# A nanobody interface on a β-hydroxyacyl-ACP dehydratase

The surface that the nanobody covers on this Acetobacteraceae β-hydroxyacyl-ACP dehydratase consists mostly of neighbouring β-strands. Small hydrophobic side chains lie there among glutamines and basic residues, so a binder meets both nonpolar and polar ground.

Target sequence: MAALFSAQGRFTIPPTHPAFAGHFPGQPMLPGVVLLDLIQAEADLAAHGLLLTGIAQVKFLRPVRPGEVVTFALAEQAGRRLAIVAATQAGPVLRGQLLLGDRPRP

Starting nanobody: QVQLVESGGGLVQSGDSLRLSCTASGRITDLFFMGWYRQAPGKRRELVADITNDGDTNYADSVKGRFTISRDNTKDTVYLQMNSLKPEDTAVYYCNALSGVSPKEYWGKGTQVTVSS

Structure prediction before any mutation:
Amino acid sequence: MAALFSAQGRFTIPPTHPAFAGHFPGQPMLPGVVLLDLIQAEADLAAHGLLLTGIAQVKFLRPVRPGEVVTFALAEQAGRRLAIVAATQAGPVLRGQLLLGDRPRP
Amino acid sequence: QVQLVESGGGLVQSGDSLRLSCTASGRITDLFFMGWYRQAPGKRRELVADITNDGDTNYADSVKGRFTISRDNTKDTVYLQMNSLKPEDTAVYYCNALSGVSPKEYWGKGTQVTVSS
Repeated sequence: MAALFSAQGRFTIPPTHPAFAGHFPGQPMLPGVVLLDLIQAEADLAAHGLLLTGIAQVKFLRPVRPGEVVTFALAEQAGRRLAIVAATQAGPVLRGQLLLGDRPRP
Repeated sequence: QVQLVESGGGLVQSGDSLRLSCTASGRITDLFFMGWYRQAPGKRRELVADITNDGDTNYADSVKGRFTISRDNTKDTVYLQMNSLKPEDTAVYYCNALSGVSPKEYWGKGTQVTVSS
């Protein structure tokens, strides 16, 4: 039985991130799918032989703005689900369950 | 500062039932996921069951049909009803929770379940 995956960490949203272009003049905010991509990259799922295969459910609770620090935690659950939570200093921004798979071996 | 306290473990015979409970102490309203893991001597800790604050449940294949997880959000308590226990279920059972406000995973100290043949 492979060890259960968990991770926690933090990162800062660069004010220069290209996803802010067009989102929205005067009120820049990070698209939710970009936030998910940044969290999975920071947690380095690939180094653990893992990949996201989908979303069971996710709620985006608060916008994430340029320069904010995102803290997050991930925990593997039953049925190959990955629990995800994230927050900034302004409060919770994301919670849900993702679908987890194993990366193919070379 | 969340602390998880398990109870309900013990020594039982094969075929018996037990009910475990785990209560989060401290500030409780922000726990999104709660669940149960177990670890037998010399083995890795393994997932048993988990439940969200909305009541969505998931189970390991080895316990489906025998174990039921439930949650009382008014008490921030998670329960594990364990029916048709087998010697293979012998382990320390740990409560686990994931906070959404200060993203962090919490673990209880565990409760021993021993199933004699």

Residues are numbered sequentially along each chain, without an antibody numbering scheme. All structures and binding outcomes here are computed predictions, not measurements. Edits are always to the nanobody, and each variant is compared with the baseline, the best design up to that point.

At the outset, CDR1 rests on the strands carrying the target's Val85 and Arg95, while CDR2 reaches the target's Gln57, Lys59 and Ala78. CDR3 extends to the target's Thr71–Ala73, and the framework residues Tyr37 and Leu47 cover the target's Leu4.

## CDR2 and the edge around the target's Ala78

The first variant combines Asp50 to Phe with Asn53 to Thr and is predicted to bind far worse. In the baseline, Asp50 lies against the target's Gln77 and hydrogen-bonds to the backbone of its Ala78, while Asn53 only grazes the target's Arg95. A phenyl ring cannot make that hydrogen bond, a plausible cause, although the variant yields no reliable pose to inspect.

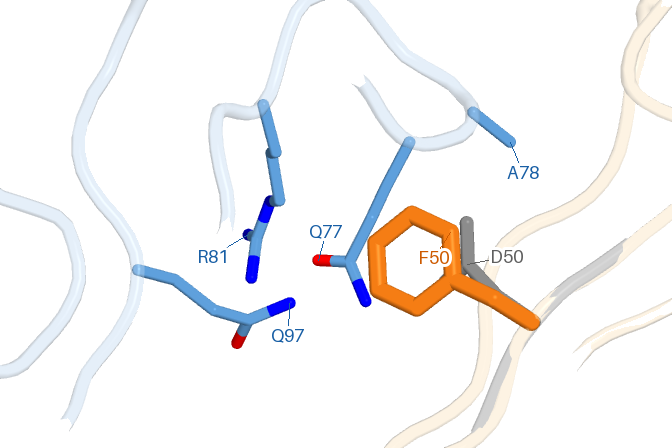
Asp50 to Phe is overlaid on the baseline pose near the target's Gln77 and Ala78, with the old side chain gray, the new one orange and target residues blue. Throughout, dashed lines are the polar contacts of just the one model drawn; the text counts only contacts that most of the models share.

Asp50 to Asn, together with Asp56 to Arg, is predicted to be strongly deleterious. The binding mode becomes uncertain. Both CDR2 carboxylates disappear, including the one that bonds to the target's Gln57. Asn keeps the shape of Asp, so the loss may reflect charge on a surface bearing lysine and arginine.

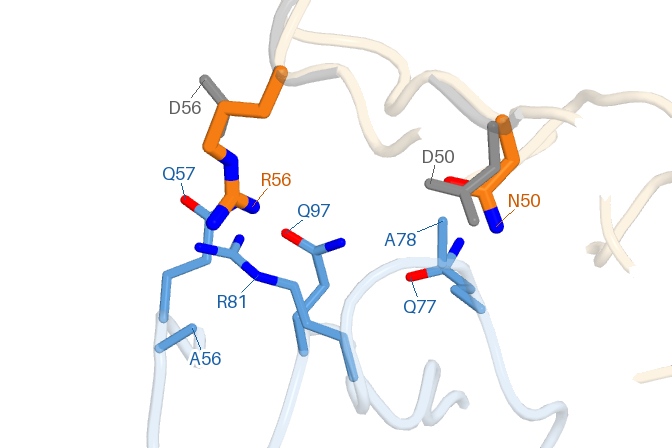
Asp56 to Arg and Asp50 to Asn are overlaid on the baseline pose by the target's Gln57, Gln77 and Ala78.

With Asn58 to Leu and Pro103 to Ile, the design ranks much lower. Asn58 normally sits against the target's Ala78 and Arg81, and Pro103 in CDR3 spans the target's Thr71–Ala73 and Val85–Ala87. Two separate patches change at once and no dependable pose results, so neither edit can be singled out.

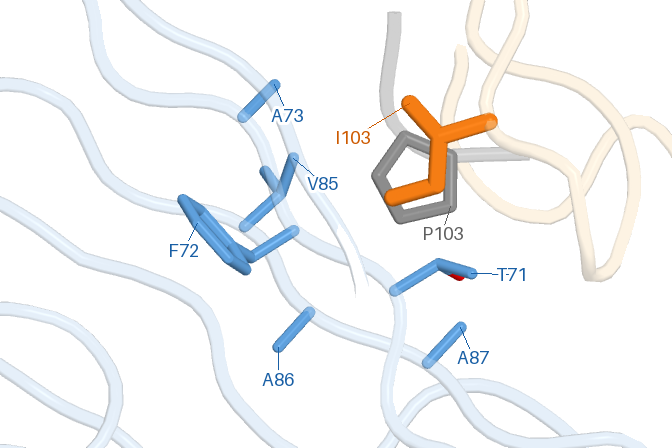
Pro103 to Ile is shown with the target's Thr71–Ala73 and Val85–Ala87.

Asn58 to Met with Gly100 to Ser is expected to give a far weaker binder. Its placement is unresolved. Met replaces a short amide with a long nonpolar chain beside the target's Arg81. Ser adds a hydroxyl where Gly100 skims the target's Val85 and Pro92, nonpolar neighbours that may suit it poorly.

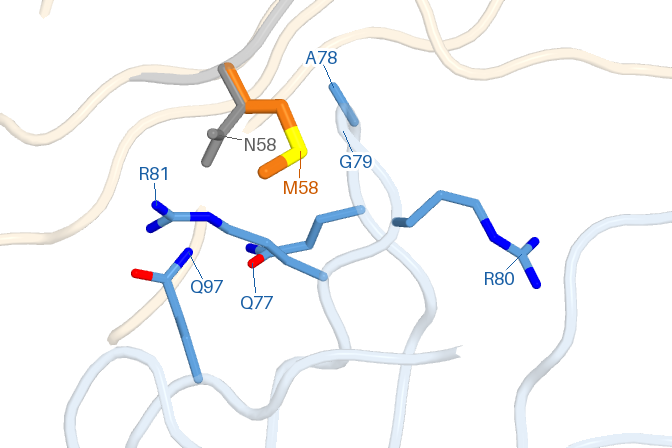
Asn58 to Met is overlaid on the baseline pose beside the target's Gln77–Arg81.

The pair Asp50 to Leu and Asn58 to His is predicted to destabilize the complex severely. Both positions border the target's Ala78, and no convincing pose survives their replacement. Leu resembles Asp in outline but cannot hydrogen-bond through its side chain, which fits a need for the carboxylate at position 50.

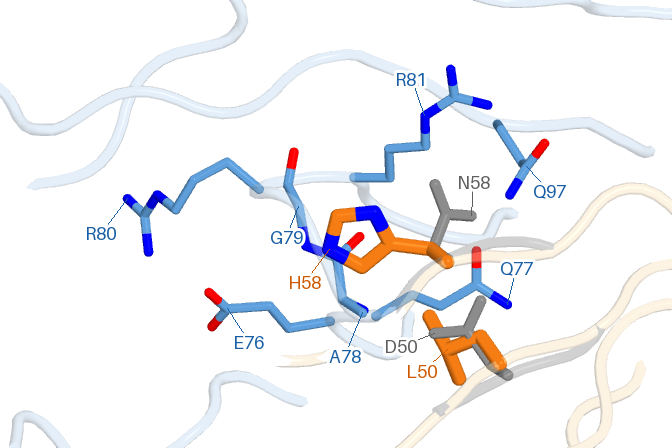
Asn58 to His and Asp50 to Leu are overlaid on the baseline pose along the target's Glu76–Arg81.

A variant carrying Asp56 to Ile and Asn58 to Tyr ranks far lower. Ile cannot keep the hydrogen bond to the target's Gln57, and Tyr brings a large ring to the target's Ala78 and Arg81. Lost polarity or crowding could be responsible, but the pose is too uncertain to tell.

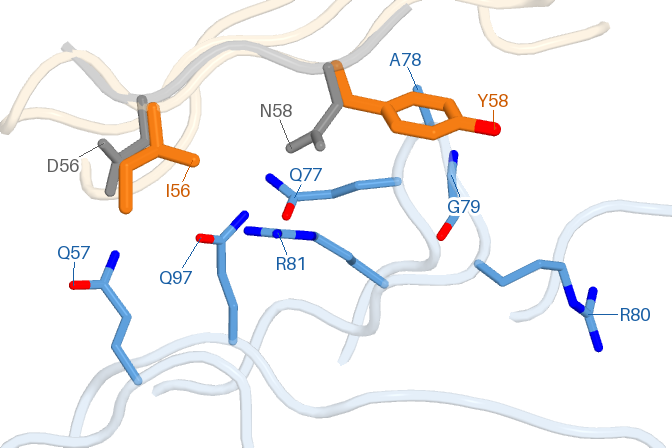
Asn58 to Tyr and Asp56 to Ile are overlaid on the baseline pose near the target's Gln57, Ala78 and Arg81.

Asn58 to Arg, paired with Leu98 to Ile, is predicted to bind worse. Arg puts positive charge near the target's Arg81, while Ile shifts the branch point of a CDR3 side chain that rests on the target's Ala83 and Val85. Either might disturb the fit, and again there is no trustworthy pose. The starting design remains the baseline.

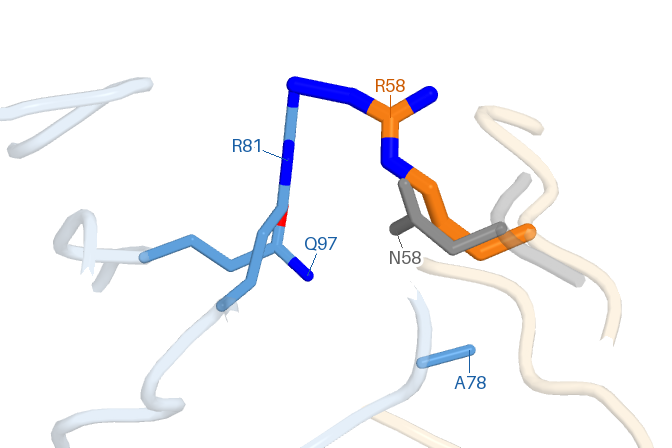
Asn58 to Arg is shown with the target's Ala78, Arg81 and Gln97.

## The CDR loops across the strand face

Asn53 to Asp together with Gly100 to Ala is predicted to be beneficial. Asp53 turns a glancing contact into a salt bridge with the target's Arg95, and the new methyl of Ala100 settles on the target's Val85. In CDR1, Phe32 also gains contact with the target's Gln97, and Phe33 with its Ala75. Each edit matches the chemistry of its partner, so both may contribute, and both enter the baseline.

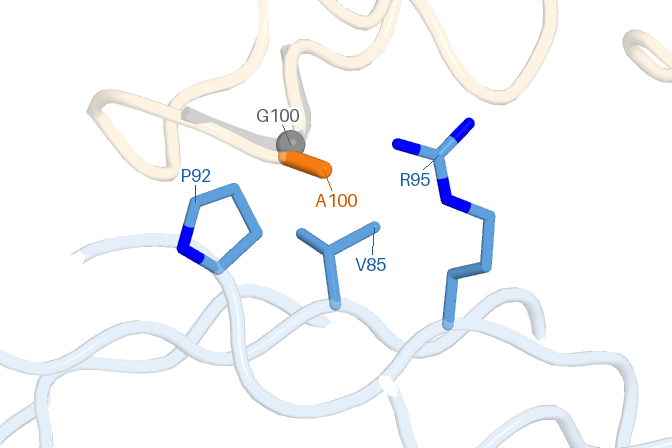
Gly100 to Ala is shown with the target's Val85, Pro92 and Arg95.

The combination of Phe33 to Met and Glu105 to Pro is predicted to be neutral. Phe33 rests on the target's Ala75 and Ala83, whereas Met makes only light contact. Pro105 packs on the target's Gln8, which Glu hardly reached. Elsewhere, Asp56 trades its bond to the target's Gln57 for a salt bridge with the target's Arg81, and Ala100 loses its packing. Gains and losses appear to cancel, and the baseline is unchanged.

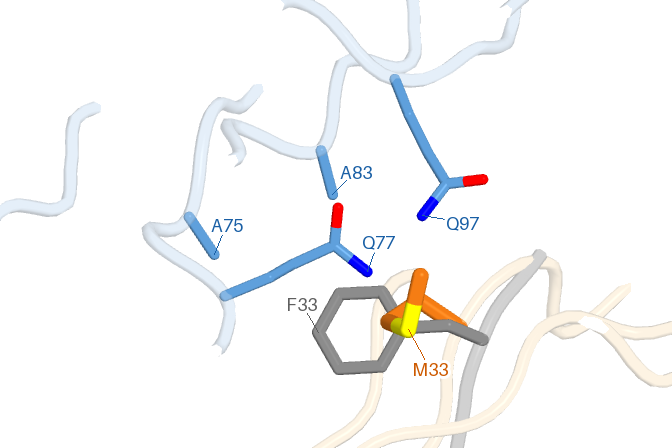
Phe33 to Met is shown with the target's Ala75, Gln77, Ala83 and Gln97.

Phe33 to Asp with Pro103 to Asp is expected to make a much weaker binder. Both original residues cover largely nonpolar ground, including the target's Ala83 and Val85 respectively. Burying carboxylates there would strip them of water with little compensation, which may explain why no clear pose emerges.

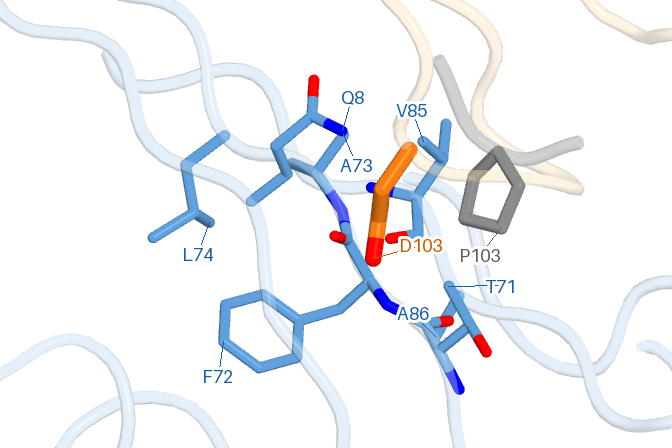
Pro103 to Asp is overlaid on the baseline pose by the target's Gln8, Thr71–Leu74, Val85 and Ala86.

Asp54 to Gly and Asp56 to Asn are together predicted to be deleterious. The salt bridge from Asp54 to the target's Lys59 vanishes, and Gly makes no lasting contact in its place. Asn56 merely brushes the target's Gln57, to which Asp was hydrogen-bonded. The acidic side chains of CDR2 therefore seem useful, though their separate contributions are unknown.

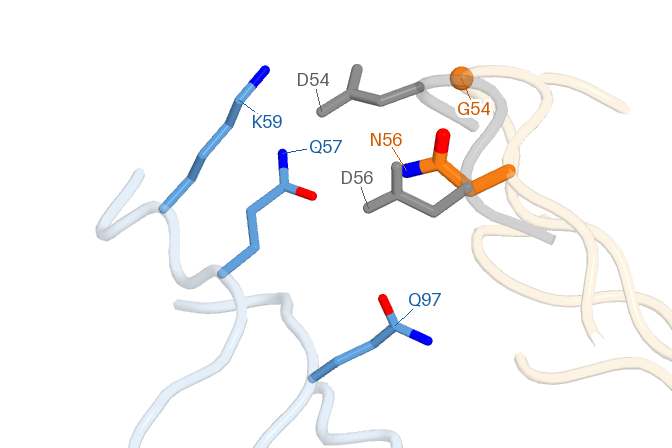
Asp56 to Asn and Asp54 to Gly are shown with the target's Gln57, Lys59 and Gln97.

Combining Thr52 to Leu with Pro103 to His gives a variant that ranks much lower. The nanobody adopts a different pose. His103 leaves the patch around the target's Thr71 and Val85 for its Gly96 and Gln97, while position 52 moves from near the target's Gln77 and Gln97 to skim its Gln8, Arg10 and Thr71. The larger side chains may not fit the original arrangement.

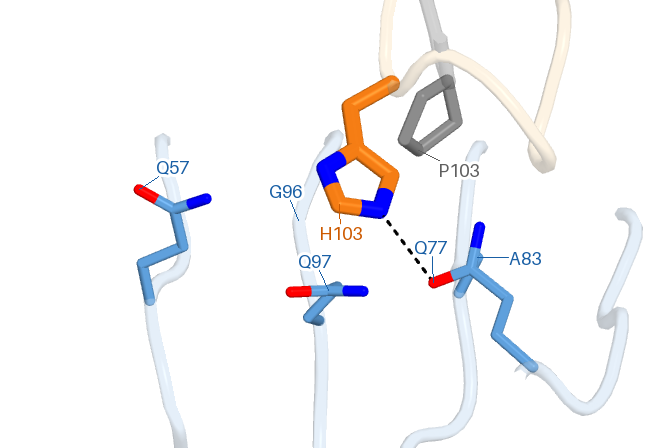
Pro103 to His is shown near the target's Gly96 and Gln97, with the baseline nanobody overlaid on the new pose.

Pro103 to Val, accompanied by Glu105 to Gln, is predicted to stabilize the complex. Val103 packs on the target's Thr71–Ala73 and Ala87 and forms a backbone hydrogen bond to its Gln8. Unlike proline, valine has a backbone NH and fewer conformational constraints, either of which could permit this bond. Gln105 stays peripheral. Asn58 gains a hydrogen bond to the target's Arg81, while Asp30 in CDR1 loses a salt bridge to the target's Arg95. Both edits are carried forward.

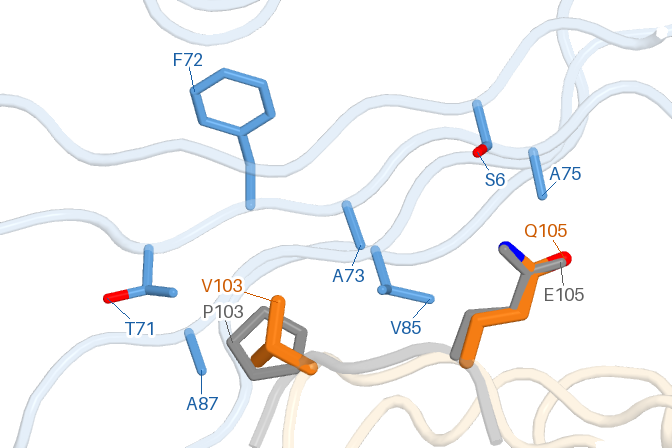
Pro103 to Val and Glu105 to Gln are shown with the target's Ser6, Thr71–Ala73, Ala75 and Ala87.

## CDR1 and the strand carrying the target's Arg95

Phe33 to Leu with Asp53 to Ser is predicted to bind better. The smaller Leu33 keeps contact with the target's Gln77 but releases its Ala75 and Ala83. Ser53 hydrogen-bonds to the target's Arg95, whose salt bridge now comes from Asp30. Asp50 and Asp56 gain hydrogen bonds to the target's Gln77 and Gln97 respectively. Phe32 loses contact with the target's Ala83, as do Tyr37 and Leu47 with its Glu76. The smaller side chains may let the polar groups align more closely, and this variant becomes the baseline.

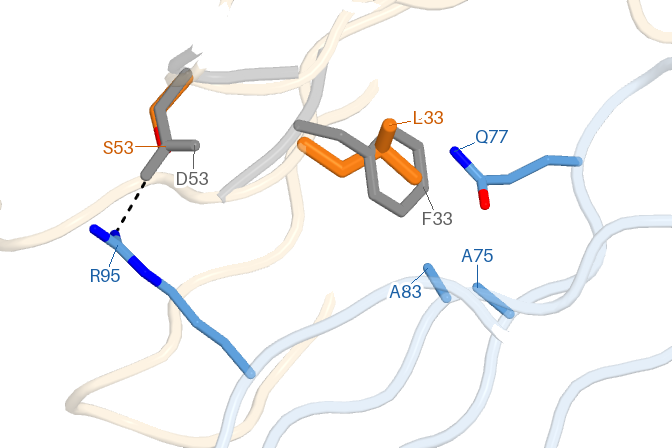
Phe33 to Leu and Asp53 to Ser are shown with the target's Ala75, Gln77, Ala83 and Arg95.

Asp30 to Thr, combined with Ser53 to Asn, is expected to yield a weaker binder. The salt bridge and the hydrogen bond to the target's Arg95 both fade to slight contacts. Thr52 and Asp56 also lose their hold on the target's Gln97. Engaging this arginine may thus help to seat neighbouring parts of CDR2.

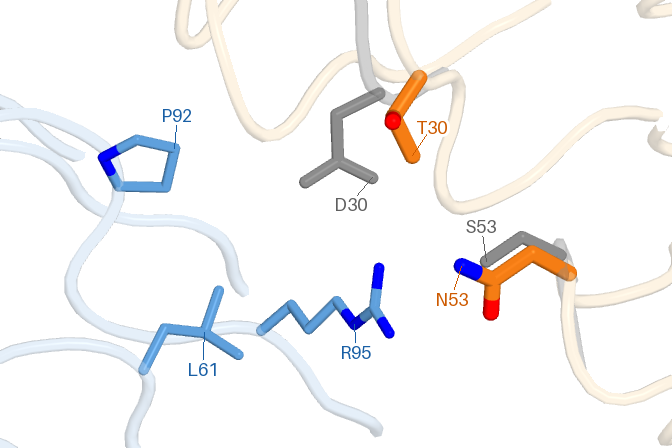
Asp30 to Thr and Ser53 to Asn are shown with the target's Leu61, Pro92 and Arg95.

The edits Phe32 to Pro and Tyr59 to Val are predicted to be highly deleterious. Phe32 lies across the target's Val85, Arg95 and Gly96, whereas Tyr59 only approaches the target's Ala78. No pose is well supported. Proline both removes the aromatic ring and restricts the CDR1 backbone, making it the likelier cause.

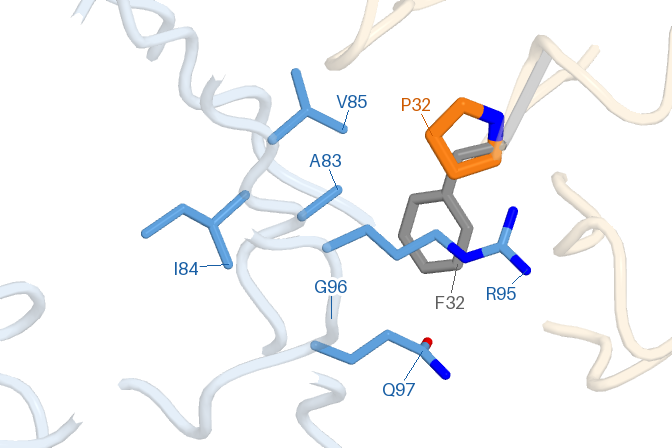
Phe32 to Pro is overlaid on the baseline pose by the target's Ala83–Val85 and Arg95–Gln97.

Phe32 to Leu alongside Asn58 to Leu ranks far lower. The complex has no well-defined geometry. Leu32 stays hydrophobic but lacks a flat face to lay over the target's Gly96. However, Leu58, beside the target's Ala78, also featured in an earlier poorly ranked variant and could account for the loss.

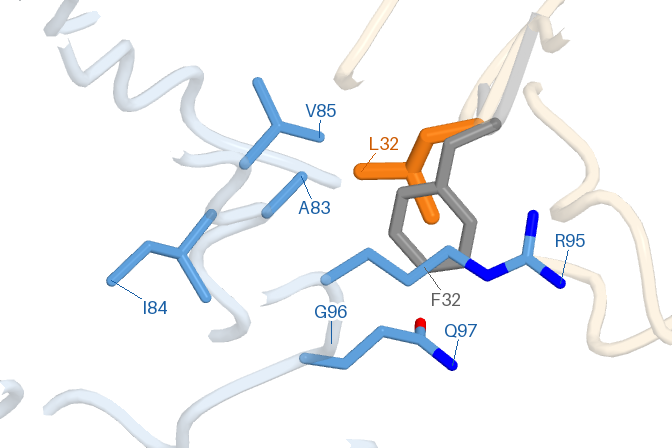
Phe32 to Leu is overlaid on the baseline pose near the target's Val85, Arg95 and Gly96.

With Phe32 to Val and Ala100 to Val, the nanobody is predicted to bind much worse. Both positions meet the target's Val85. One edit may leave a gap while the other crowds a spot that accommodates a methyl, although no reliable pose is available to confirm this.

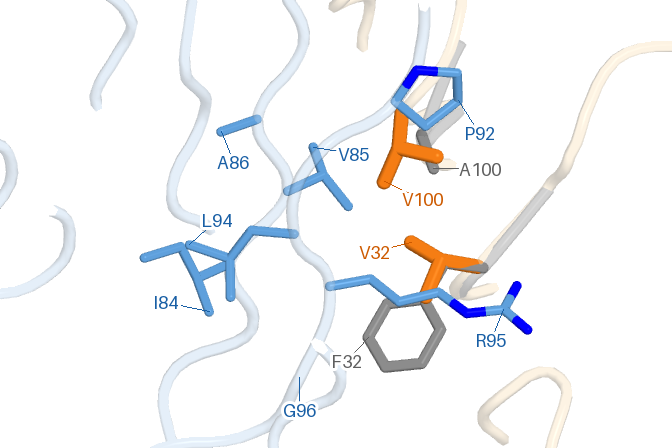
Phe32 to Val and Ala100 to Val are overlaid on the baseline pose around the target's Val85, Pro92 and Arg95.

Phe32 to Ser plus Ser99 to Val is predicted to destabilize the complex greatly. The pose is again undetermined. Ser32 offers little to cover the target's Val85 and Gly96, and added bulk at position 99, which only skims that valine, evidently does not compensate.

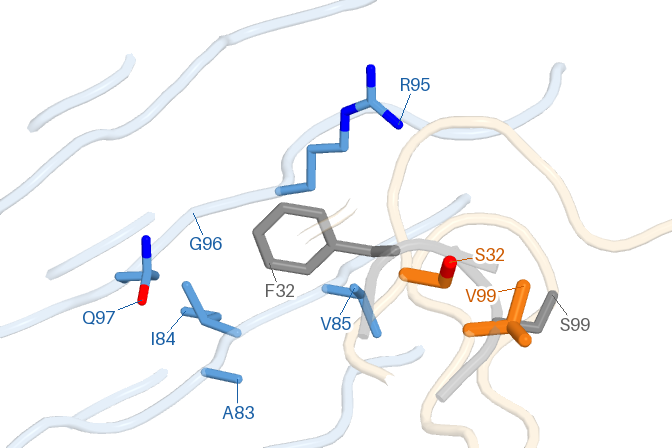
Phe32 to Ser is overlaid on the baseline pose by the target's Ala83–Val85 and Arg95–Gln97.

## What the target asks of a binder

The best design carries Phe33 to Leu, Asn53 to Ser (by way of Asp), Gly100 to Ala, Pro103 to Val and Glu105 to Gln. It is predicted to bind far better than the starting nanobody, with a confidently modelled interface.

Final nanobody: QVQLVESGGGLVQSGDSLRLSCTASGRITDLFLMGWYRQAPGKRRELVADITSDGDTNYADSVKGRFTISRDNTKDTVYLQMNSLKPEDTAVYYCNALSAVSVKQYWGKGTQVTVSS

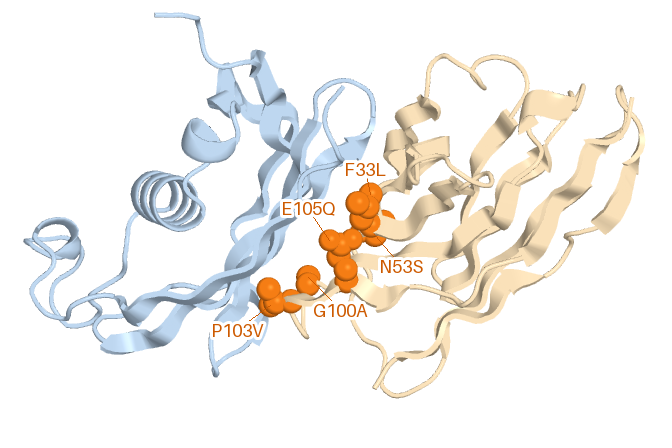
The final complex shows the target in pale blue and the nanobody in pale orange, with side chains that differ from the start as orange spheres.

The predictions favor a closely fitted nonpolar centre. The target's Val85 is covered by the nanobody's Phe32, Leu98 and Ala100, and every variant lacking the ring at position 32 ranks far lower. Compact hydrophobic residues suit the flanks, with Leu33 on the target's Gln77 and Val103 on its Thr71–Ala73, where the nanobody backbone can also bond to the target's Gln8. Tyr37 and Leu47 cover the target's Leu4 throughout the improvements, but their importance is untested.

Around this centre, the predictions favor short acidic and polar side chains. Asp30 and Ser53 engage the target's Arg95, Asp54 its Lys59, Asp56 its Gln97, and Asp50 its Gln77 and Ala78 backbone, with Asn58 alongside.

Because edits come in pairs, lessons about single positions remain inferences. With that limit, the predictions argue against removing the carboxylates at positions 30, 50, 54 and 56, placing bulky or basic residues at 58, shrinking Phe32, or burying charge beneath positions 33 and 103.